The starting design is a nanobody (VHH) that lies against a mostly helical surface of an ester cyclase from Haloarchaeobius.

Target sequence: MATELRVGERSEHVAKKILARQAIQDVFVAGNLDRVDDLFTPDATLHLDCWGTGVTGRRALQRHVTRQHEIFSDCDVTVQSLVIDGDEAMAYCTMRGRHTGMLPVPGRGPFAPTGRIFQVPTVFRFRFDDDQIAEIWRLEDALGVGDQLGLDRRGPRDLVKSLAKTIREGFLRSGD

Starting nanobody: EVQLVESGGGLVQAGGSLRLSCVASGIELRRKMLAWYRQPPGNERDWVATILRRLWDYADSVKGRFTVSRDNAKNTLYLQMNSLEPEDTATYYCWDNQDKIWGQGTLVTVSS

The predicted pose of the binder on its target:
């Protein structure tokens, strides 16, 4: 009885580890949107900051992932550690990507693709409900991304050049 | 009464194959998170494979050799084990994660 209860608790940890790993690797990194209905509750909420910014619902989550892959390509992840406590999990990850799309940054303006690769730590926190993920918190090293993409070395002239390039490319695609 | 009953274990030579079955009664397995675990002699129970709706995952030691599947009409979870190795020797258990139910186990012995 006690041994079976302890094994049952470890089995619940395995289930949560599988959900967390597949959410990170298949959805957020690979962009496999078909997995969203299997991994997430219908009203799952992704929290992007401590100010209430986020998305709620499977469809909104899918749109968010799509937008991220329009900005970054060749994404990859190493899950360094993953710990379970109760109905929650936390994963410390190393995230990689290439900056191939337009990157909006509030207050600093959009940045044109740099083509550069970034590799930064990222933390995911999950809360589970009925063998699905109900809440996700994602914390990324945004300053590290900016540094590795060269955005912190860009002056006003570089921003103007980036905007001019974006306008030219948009004009050629839409205005012809 | 709610039960999970494993069968299909036995003695097999290294390189051989076995198919384990886990038949449920008193509950339906459809759409549930189900898993196979194994307990080698003198050791703790280790995760082998999980099926969750349309998702599958396997322990690294069995990837490419084992396949988990489910037949909802027969209310049965399966584990197809190919290219068996002596290290696969264990008592195999099925697990219903949603209902927190273990089967009684079926012994697999792989001889060298």
């Amino acid at each position: 009885m006690a041994t079976e209860l302890r094994v049952g608790e470890r089995s619940e940890h395995v289930a949560k580890k599988i959900l967390a790993r597949q959410a990170i690797q298949d959805v957020f990194v690979a962009g496999n949107l078909d997995r969203v209905d299997d991994l997430f509750t219908p009203d799952a909420t992704l929290h992007l900051d401590c100010w209430g910014t986020g998305v709620t619902g499977r469809r909104a989550l899918q749109r968010h992932v799509t937008r991220q892959h329009e900005i970054f390509s060749d994404c990859d992840v190493t899950v360094q550690s993953l710990v379970i406590d109760g109905d929650e999990a936390m994963a410390y990850c190393t995230m990689r990507g290439r900056h191939t799309g337009m990157l909006p940054v509030p207050g600093r303006g959009p940045f044109a693709p740099t083509g550069r690769i970034f590799q930064v730590p990222t933390v995911f926190r999950f809360r589970f409900d009925d063998d699905q993920i109900a809440e996700i918190w994602r914390l990324e090293d945004a300053l590290g991304v900016g540094d590795q993409l060269g955005l912190d070395r860009r002056g006003p002239r570089d921003l103007v050049k980036s905007l001019a390039k974006t306008i030219r490319e948009g004009f050629l695609r839409s205005g012809d | 009464e709610v039960q999970l009953v494993e069968s299909g274990g036995g003695l097999v030579q290294a390189g051989g194959s076995l198919r384990l079955s886990c038949v449920a009664s008193g509950i339906e397995l459809r759409r549930k998170m189900l898993a196979w675990y194994r307990q080698p002699p003198g050791n703790e129970r280790d995760w082998v494979a999980t099926i969750l709706r349309r998702l599958w995952d396997y322990a690294d030691s069995v990837k490419g050799r084992f396949t988990v599947s489910r037949d909802n009409a027969k209310n049965t979870l399966y584990l197809q084990m190919n290219s068996l190795e002596p290290e696969d020797t264990a008592t195999y258990y099925c697990w219903d994660n949603q209902d927190k139910i273990w089967g009684q186990g079926t012994l697999v012995t792989v001889s060298s």

Numbering runs sequentially along each chain, without an antibody scheme. The binder's framework meets target Val7, Arg10, Ser11, Val14 and Ile18. CDR1 touches Ala15, CDR2 covers Ile18, Gln22, Arg35, Asp38 and Leu39, and CDR3 reaches Ser11, Glu12 and Asp131.

Every structure and outcome here comes from comparing computed models, and none is measured. Each variant makes one edit to the incumbent, the best binder so far.

## Variant 1: R53L

Problem: How would you describe the impact of R53L, in CDR2, on binding?

Solution: Negative, by prediction. Binder Arg53 rests against target Asp38, whereas the leucine variant has no reliable pose. Losing a positive charge beside an acid may be the cost.

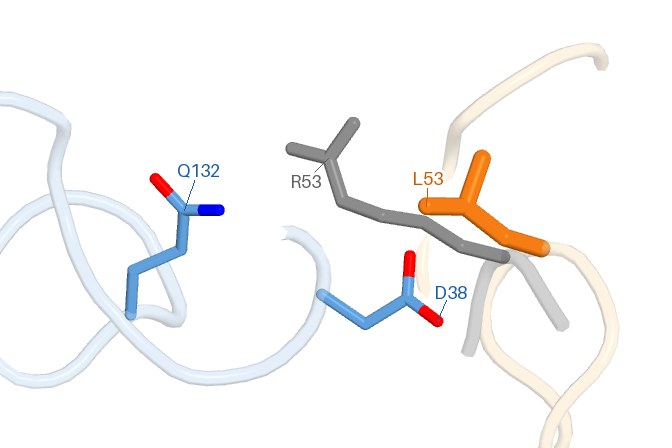
R53L laid onto the earlier pose near target Asp38 and Gln132, with the old side chain gray, the new one orange and target residues blue. Each close-up shows one of several predicted models, with close polar atoms joined by dashes; the discussion ignores those that don't recur across predictions.

## Variant 2: R53F

Problem: How does R53F change affinity?

Solution: It is predicted to stay about level. Phe53 contacts target Gln22 and Arg35 as well as Asp38. The pose shifts: binder Arg31 gains a salt bridge to Asp38, while binder Asp57 leaves target Ile18 and Trp95 leaves Ser11. Gains and losses seem to cancel.

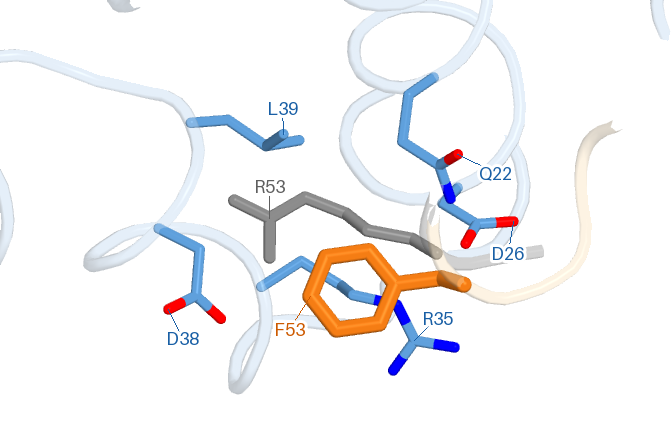
R53F, with the old binder laid onto the new pose, near target Gln22, Arg35 and Asp38.

## Variant 3: R53K

Problem: Does R53K undermine what the incumbent does well?

Solution: No, predicted binding keeps pace. Lysine preserves the positive charge that plausibly suits target Asp38, though its pose is too uncertain to confirm a contact.

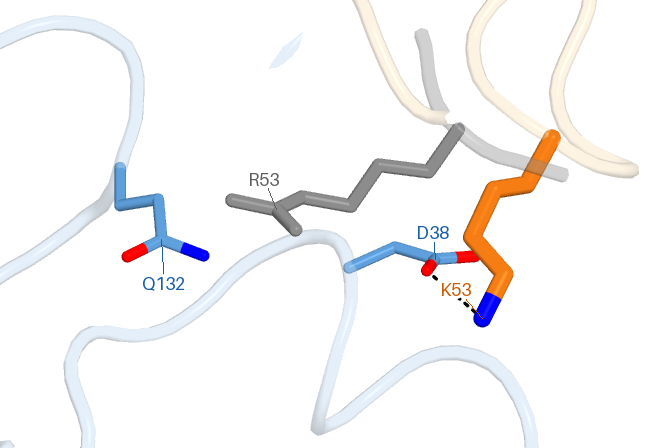
R53K near target Asp38 and Gln132.

## Variant 4: R53D

Problem: What verdict would you give R53D?

Solution: Unfavourable; predicted binding goes down. No dependable pose emerges, but aspartate could repel target Asp38. Position 53 appears to need either a positive charge or a broad ring, and Arg53 stays.

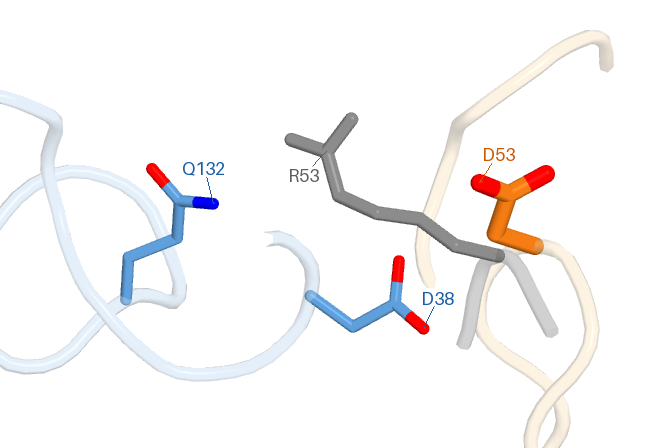
R53D laid onto the earlier pose near target Asp38 and Gln132.

## Variant 5: D57N

Problem: What is the impact of D57N, also in CDR2?

Solution: Negative, the model suggests. Binder Asp57 lies against target Ile18. Asparagine keeps the shape and drops the charge, leaving the pose uncertain. A contact with isoleucine does not explain why charge would matter.

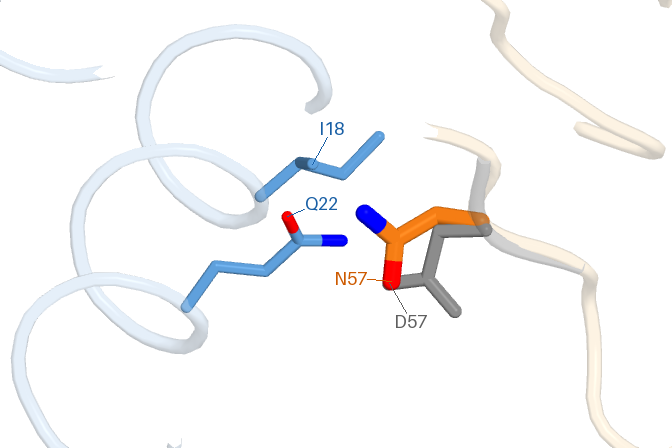
D57N laid onto the earlier pose near target Ile18 and Gln22.

## Variant 6: W95H

Problem: How does W95H, in CDR3, change affinity?

Solution: It is expected to lower it. Binder Trp95 covers target Ser11, and the histidine variant cannot be placed with confidence. The smaller, more polar ring may cover the helix less well.

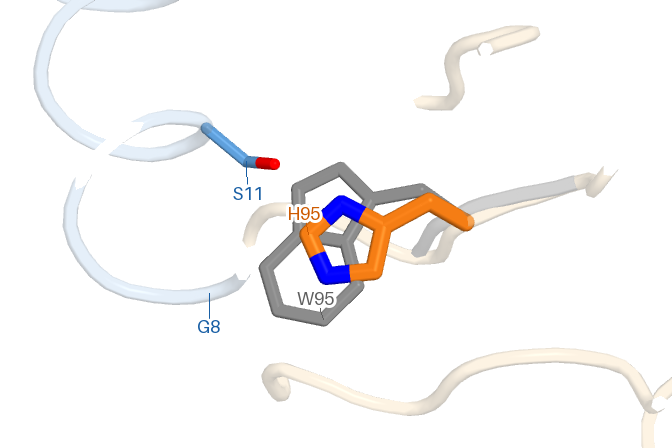
W95H laid onto the earlier pose near target Gly8 and Ser11.

## Variant 7: L55E

Problem: Does L55E, in CDR2, undermine the incumbent?

Solution: Yes, predicted binding weakens. Binder Leu55 nestles against target Gln22, Arg35 and Leu39; with glutamate the pose is unresolved. A charge probably sits poorly against Leu39 and near acidic Asp38, despite the neighbouring arginine.

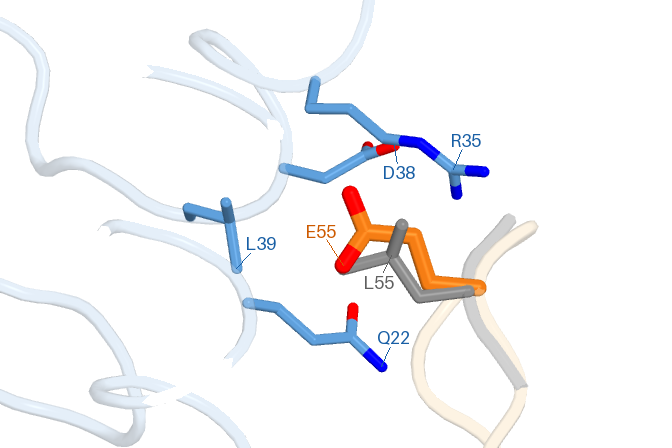
L55E laid onto the earlier pose near target Gln22, Arg35, Asp38 and Leu39.

## Variant 8: L55Y

Problem: What verdict would you give L55Y?

Solution: Favourable; predicted binding goes up. Tyr55 keeps leucine's contacts, reaches target Ile18 and hydrogen bonds to Asp26. An uncharged ring with a polar tip seems to suit this mixed patch. The pose shifts, bringing binder Leu52 against target Asp131 and breaking binder Glu44's salt bridge to Arg10. The incumbent now carries L55Y.

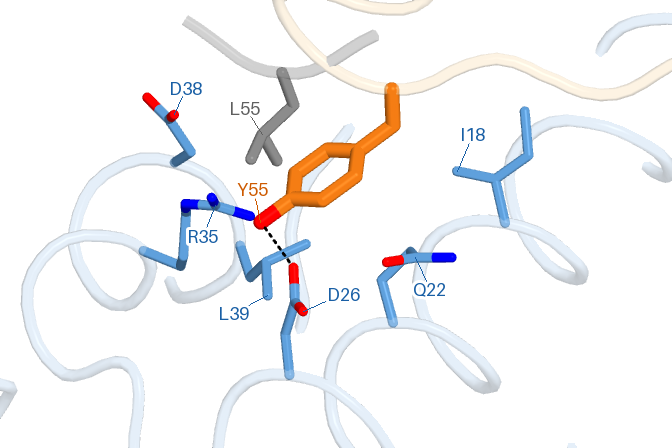
L55Y among target Ile18, Gln22, Asp26, Arg35 and Leu39.

## Variant 9: T50Y

Problem: How would you describe the impact of T50Y, in CDR2?

Solution: Strongly negative, by prediction. Binder Thr50 fits against target Val14 and Ile18, while the tyrosine variant finds no trustworthy pose. The ring is probably too large for the space.

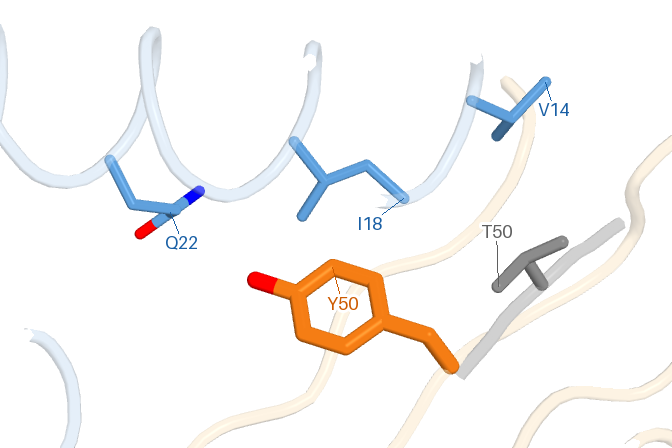
T50Y near target Val14, Ile18 and Gln22.

## Variant 10: N97S

Problem: How does N97S, in CDR3, change affinity?

Solution: Computed affinity falls. Binder Asn97 touches target Ser11 and hydrogen bonds to Glu12. Serine only grazes Ser11, apparently too short to reach the acid. Binder Arg54 also loses its salt bridge to target Asp38.

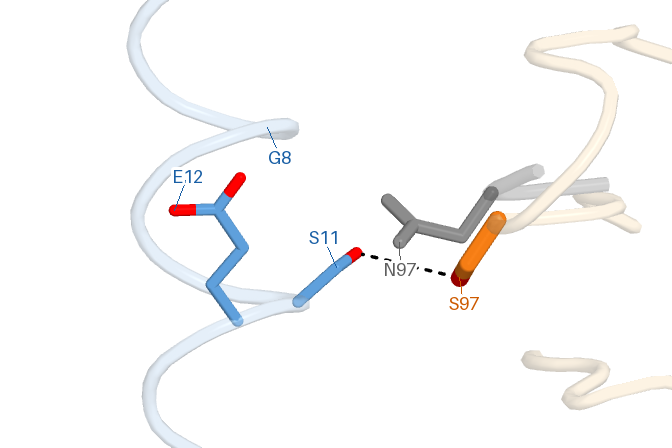
N97S near target Gly8, Ser11 and Glu12.

## Variant 11: Q98K

Problem: Does Q98K, in CDR3, undermine the incumbent?

Solution: No, it builds on it, raising predicted binding. Neither Gln98 nor Lys98 holds a steady contact with the target here, so contacts do not explain the gain. Longer-range attraction to the acid-rich site is one possibility. Q98K joins L55Y in the incumbent.

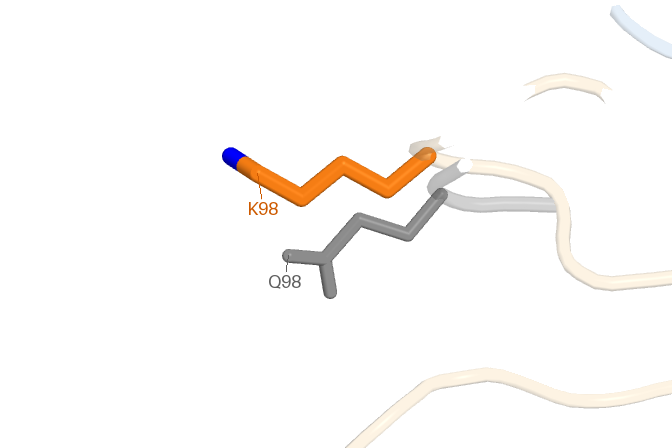
Q98K, with no target residue close enough to be drawn.

## Variant 12: M33D

Problem: What verdict would you give M33D, in CDR1?

Solution: Very unfavourable; predicted binding drops sharply. Binder Met33 lies on target Ser11 and Ala15, and aspartate leaves the pose in doubt. Its charge may be repelled by nearby target Glu12 and Asp131.

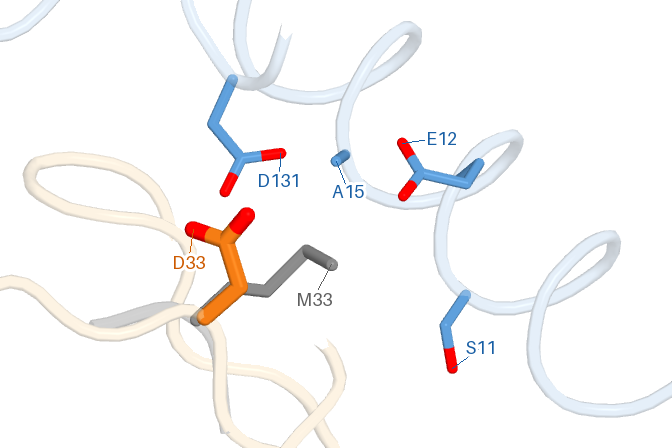
M33D laid onto the earlier pose near target Ser11, Glu12, Ala15 and Asp131.

## Variant 13: M33A

Problem: What is the impact of M33A?

Solution: Strongly positive, by prediction. Ala33 gives up methionine's contacts with target Ser11 and Ala15, but settles against Asp131 and hydrogen bonds to it through its own backbone. Binder Tyr37 trades its earlier Ser11 hydrogen bond for bonds to the backbone of target Gly8 and Ser11, while binder Leu52 leaves Ala15 and Asp131. A small, neutral side chain seems to permit a closer fit. The incumbent adds M33A.

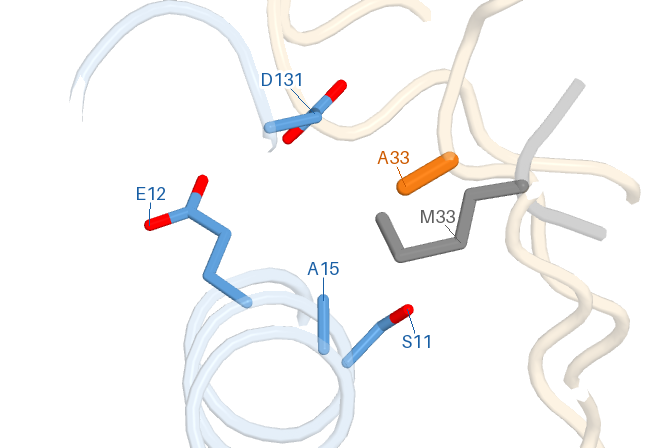
M33A near target Ser11, Glu12, Ala15 and Asp131.

## Variant 14: L52I

Problem: How does L52I, in CDR2, change affinity?

Solution: The model leaves it roughly unchanged. Ile52 keeps leucine's contact with target Leu19 and adds Ile18 and Asp131, but binder Arg54 loses its salt bridge to target Asp34. The similarly sized side chains seem interchangeable, and Leu52 stays.

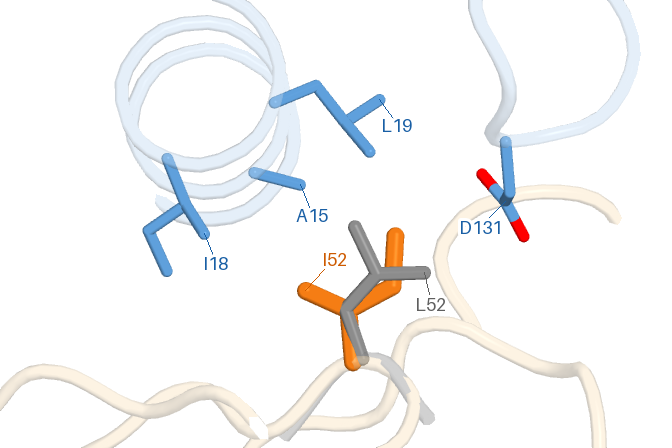
L52I near target Ala15, Ile18, Leu19 and Asp131.

## Variant 15: L52F

Problem: Does L52F undermine the incumbent?

Solution: Yes, predicted binding suffers badly. Phe52 retains target Leu19 and adds Ile18, but binder Ala33 loses its hold on Asp131, and new contacts elsewhere do not compensate. The Arg54 bridge to target Asp34 also breaks, as it does with isoleucine, so the likelier cause is the ring's bulk prising CDR1 away.

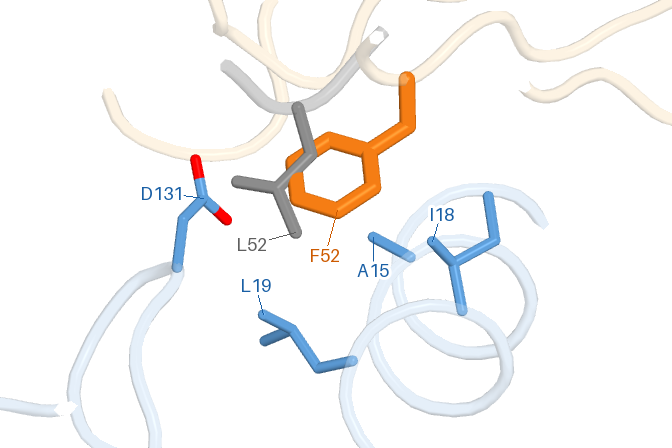
L52F near target Ala15, Ile18, Leu19 and Asp131.

## Variant 16: D57N

Problem: What verdict would you give D57N on the present incumbent?

Solution: Very unfavourable; predicted binding falls steeply. Binder Asp57 now only brushes target Val14 and Ile18, and Asn57 brushes just Ile18. Such faint contacts do not explain the loss, though aspartate is preferred in both backgrounds.

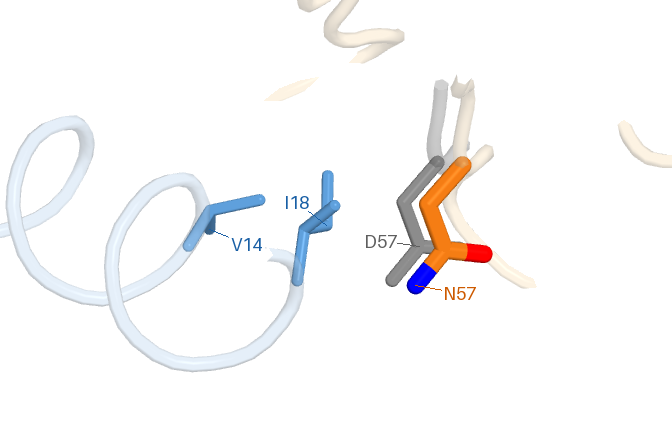
D57N near target Val14 and Ile18.

## Variant 17: T50N

Problem: How would you describe the impact of T50N?

Solution: Strongly negative, by prediction. Binder Thr50 now hydrogen bonds to target Ser11 and lies against Val14. Asn50 keeps these contacts and adds a bond to Ser11's backbone, so contacts do not account for the drop. As with tyrosine, the replacement may fit less well than compact threonine.

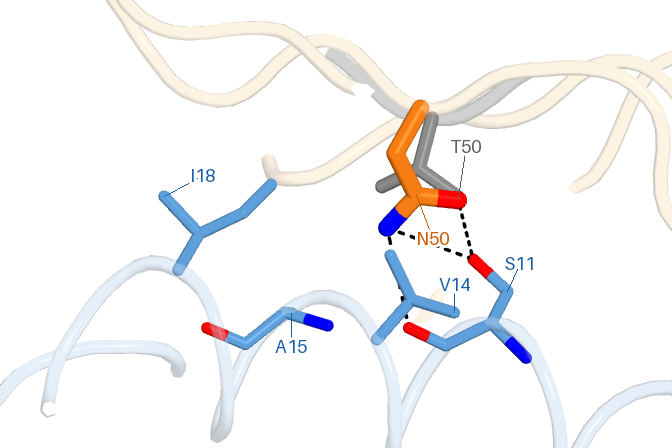
T50N near target Ser11, Val14, Ala15 and Ile18.

## What this target wants

The best design carries M33A, L55Y and Q98K. It has a confidently modelled interface and is predicted to bind far better than the start.

Final nanobody: EVQLVESGGGLVQAGGSLRLSCVASGIELRRKALAWYRQPPGNERDWVATILRRYWDYADSVKGRFTVSRDNAKNTLYLQMNSLEPEDTATYYCWDNKDKIWGQGTLVTVSS

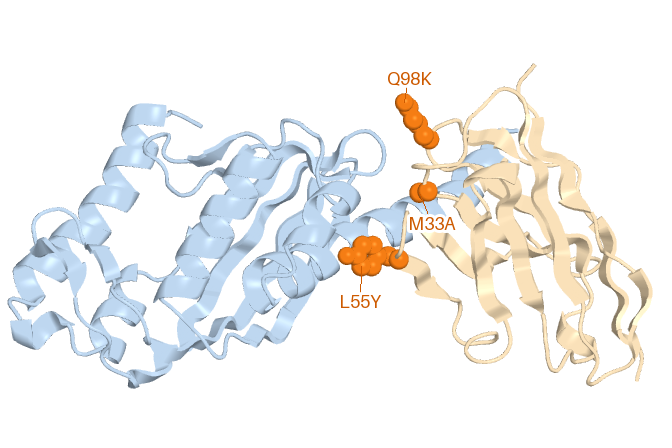
The final complex, with the target pale blue, the binder pale orange and the changed side chains as orange spheres.

The predictions favour aromatic cover along the target helix from Glu4 to Val14, supplied by binder Tyr37, Trp47, Trp95 and Trp102, with Thr50 and Asn97 hydrogen bonding to target Ser11. Binder position 33 does best small and neutral, its backbone meeting target Asp131. Position 52 suits leucine or isoleucine against target Leu19. Position 55 suits tyrosine, which spans target Ile18, Gln22 and Leu39 and hydrogen bonds to Asp26 and Arg35.

Positive side chains meet the surrounding acids. In the final model, binder Arg45 pairs with target Glu4, Arg54 with Asp34 and Asp38, Lys100 with Glu12, and Lys98 now with Asp130. Arg53 lies against target Asp38, and lysine or phenylalanine does about as well there in the starting design.

The predictions argue against acids at binder positions 33, 53 and 55, leucine at 53, rings at 50 and 52, and smaller side chains at 95 and 97. They also favour keeping Thr50 and Asp57 over asparagine, even where it adds a hydrogen bond or looks like a harmless swap.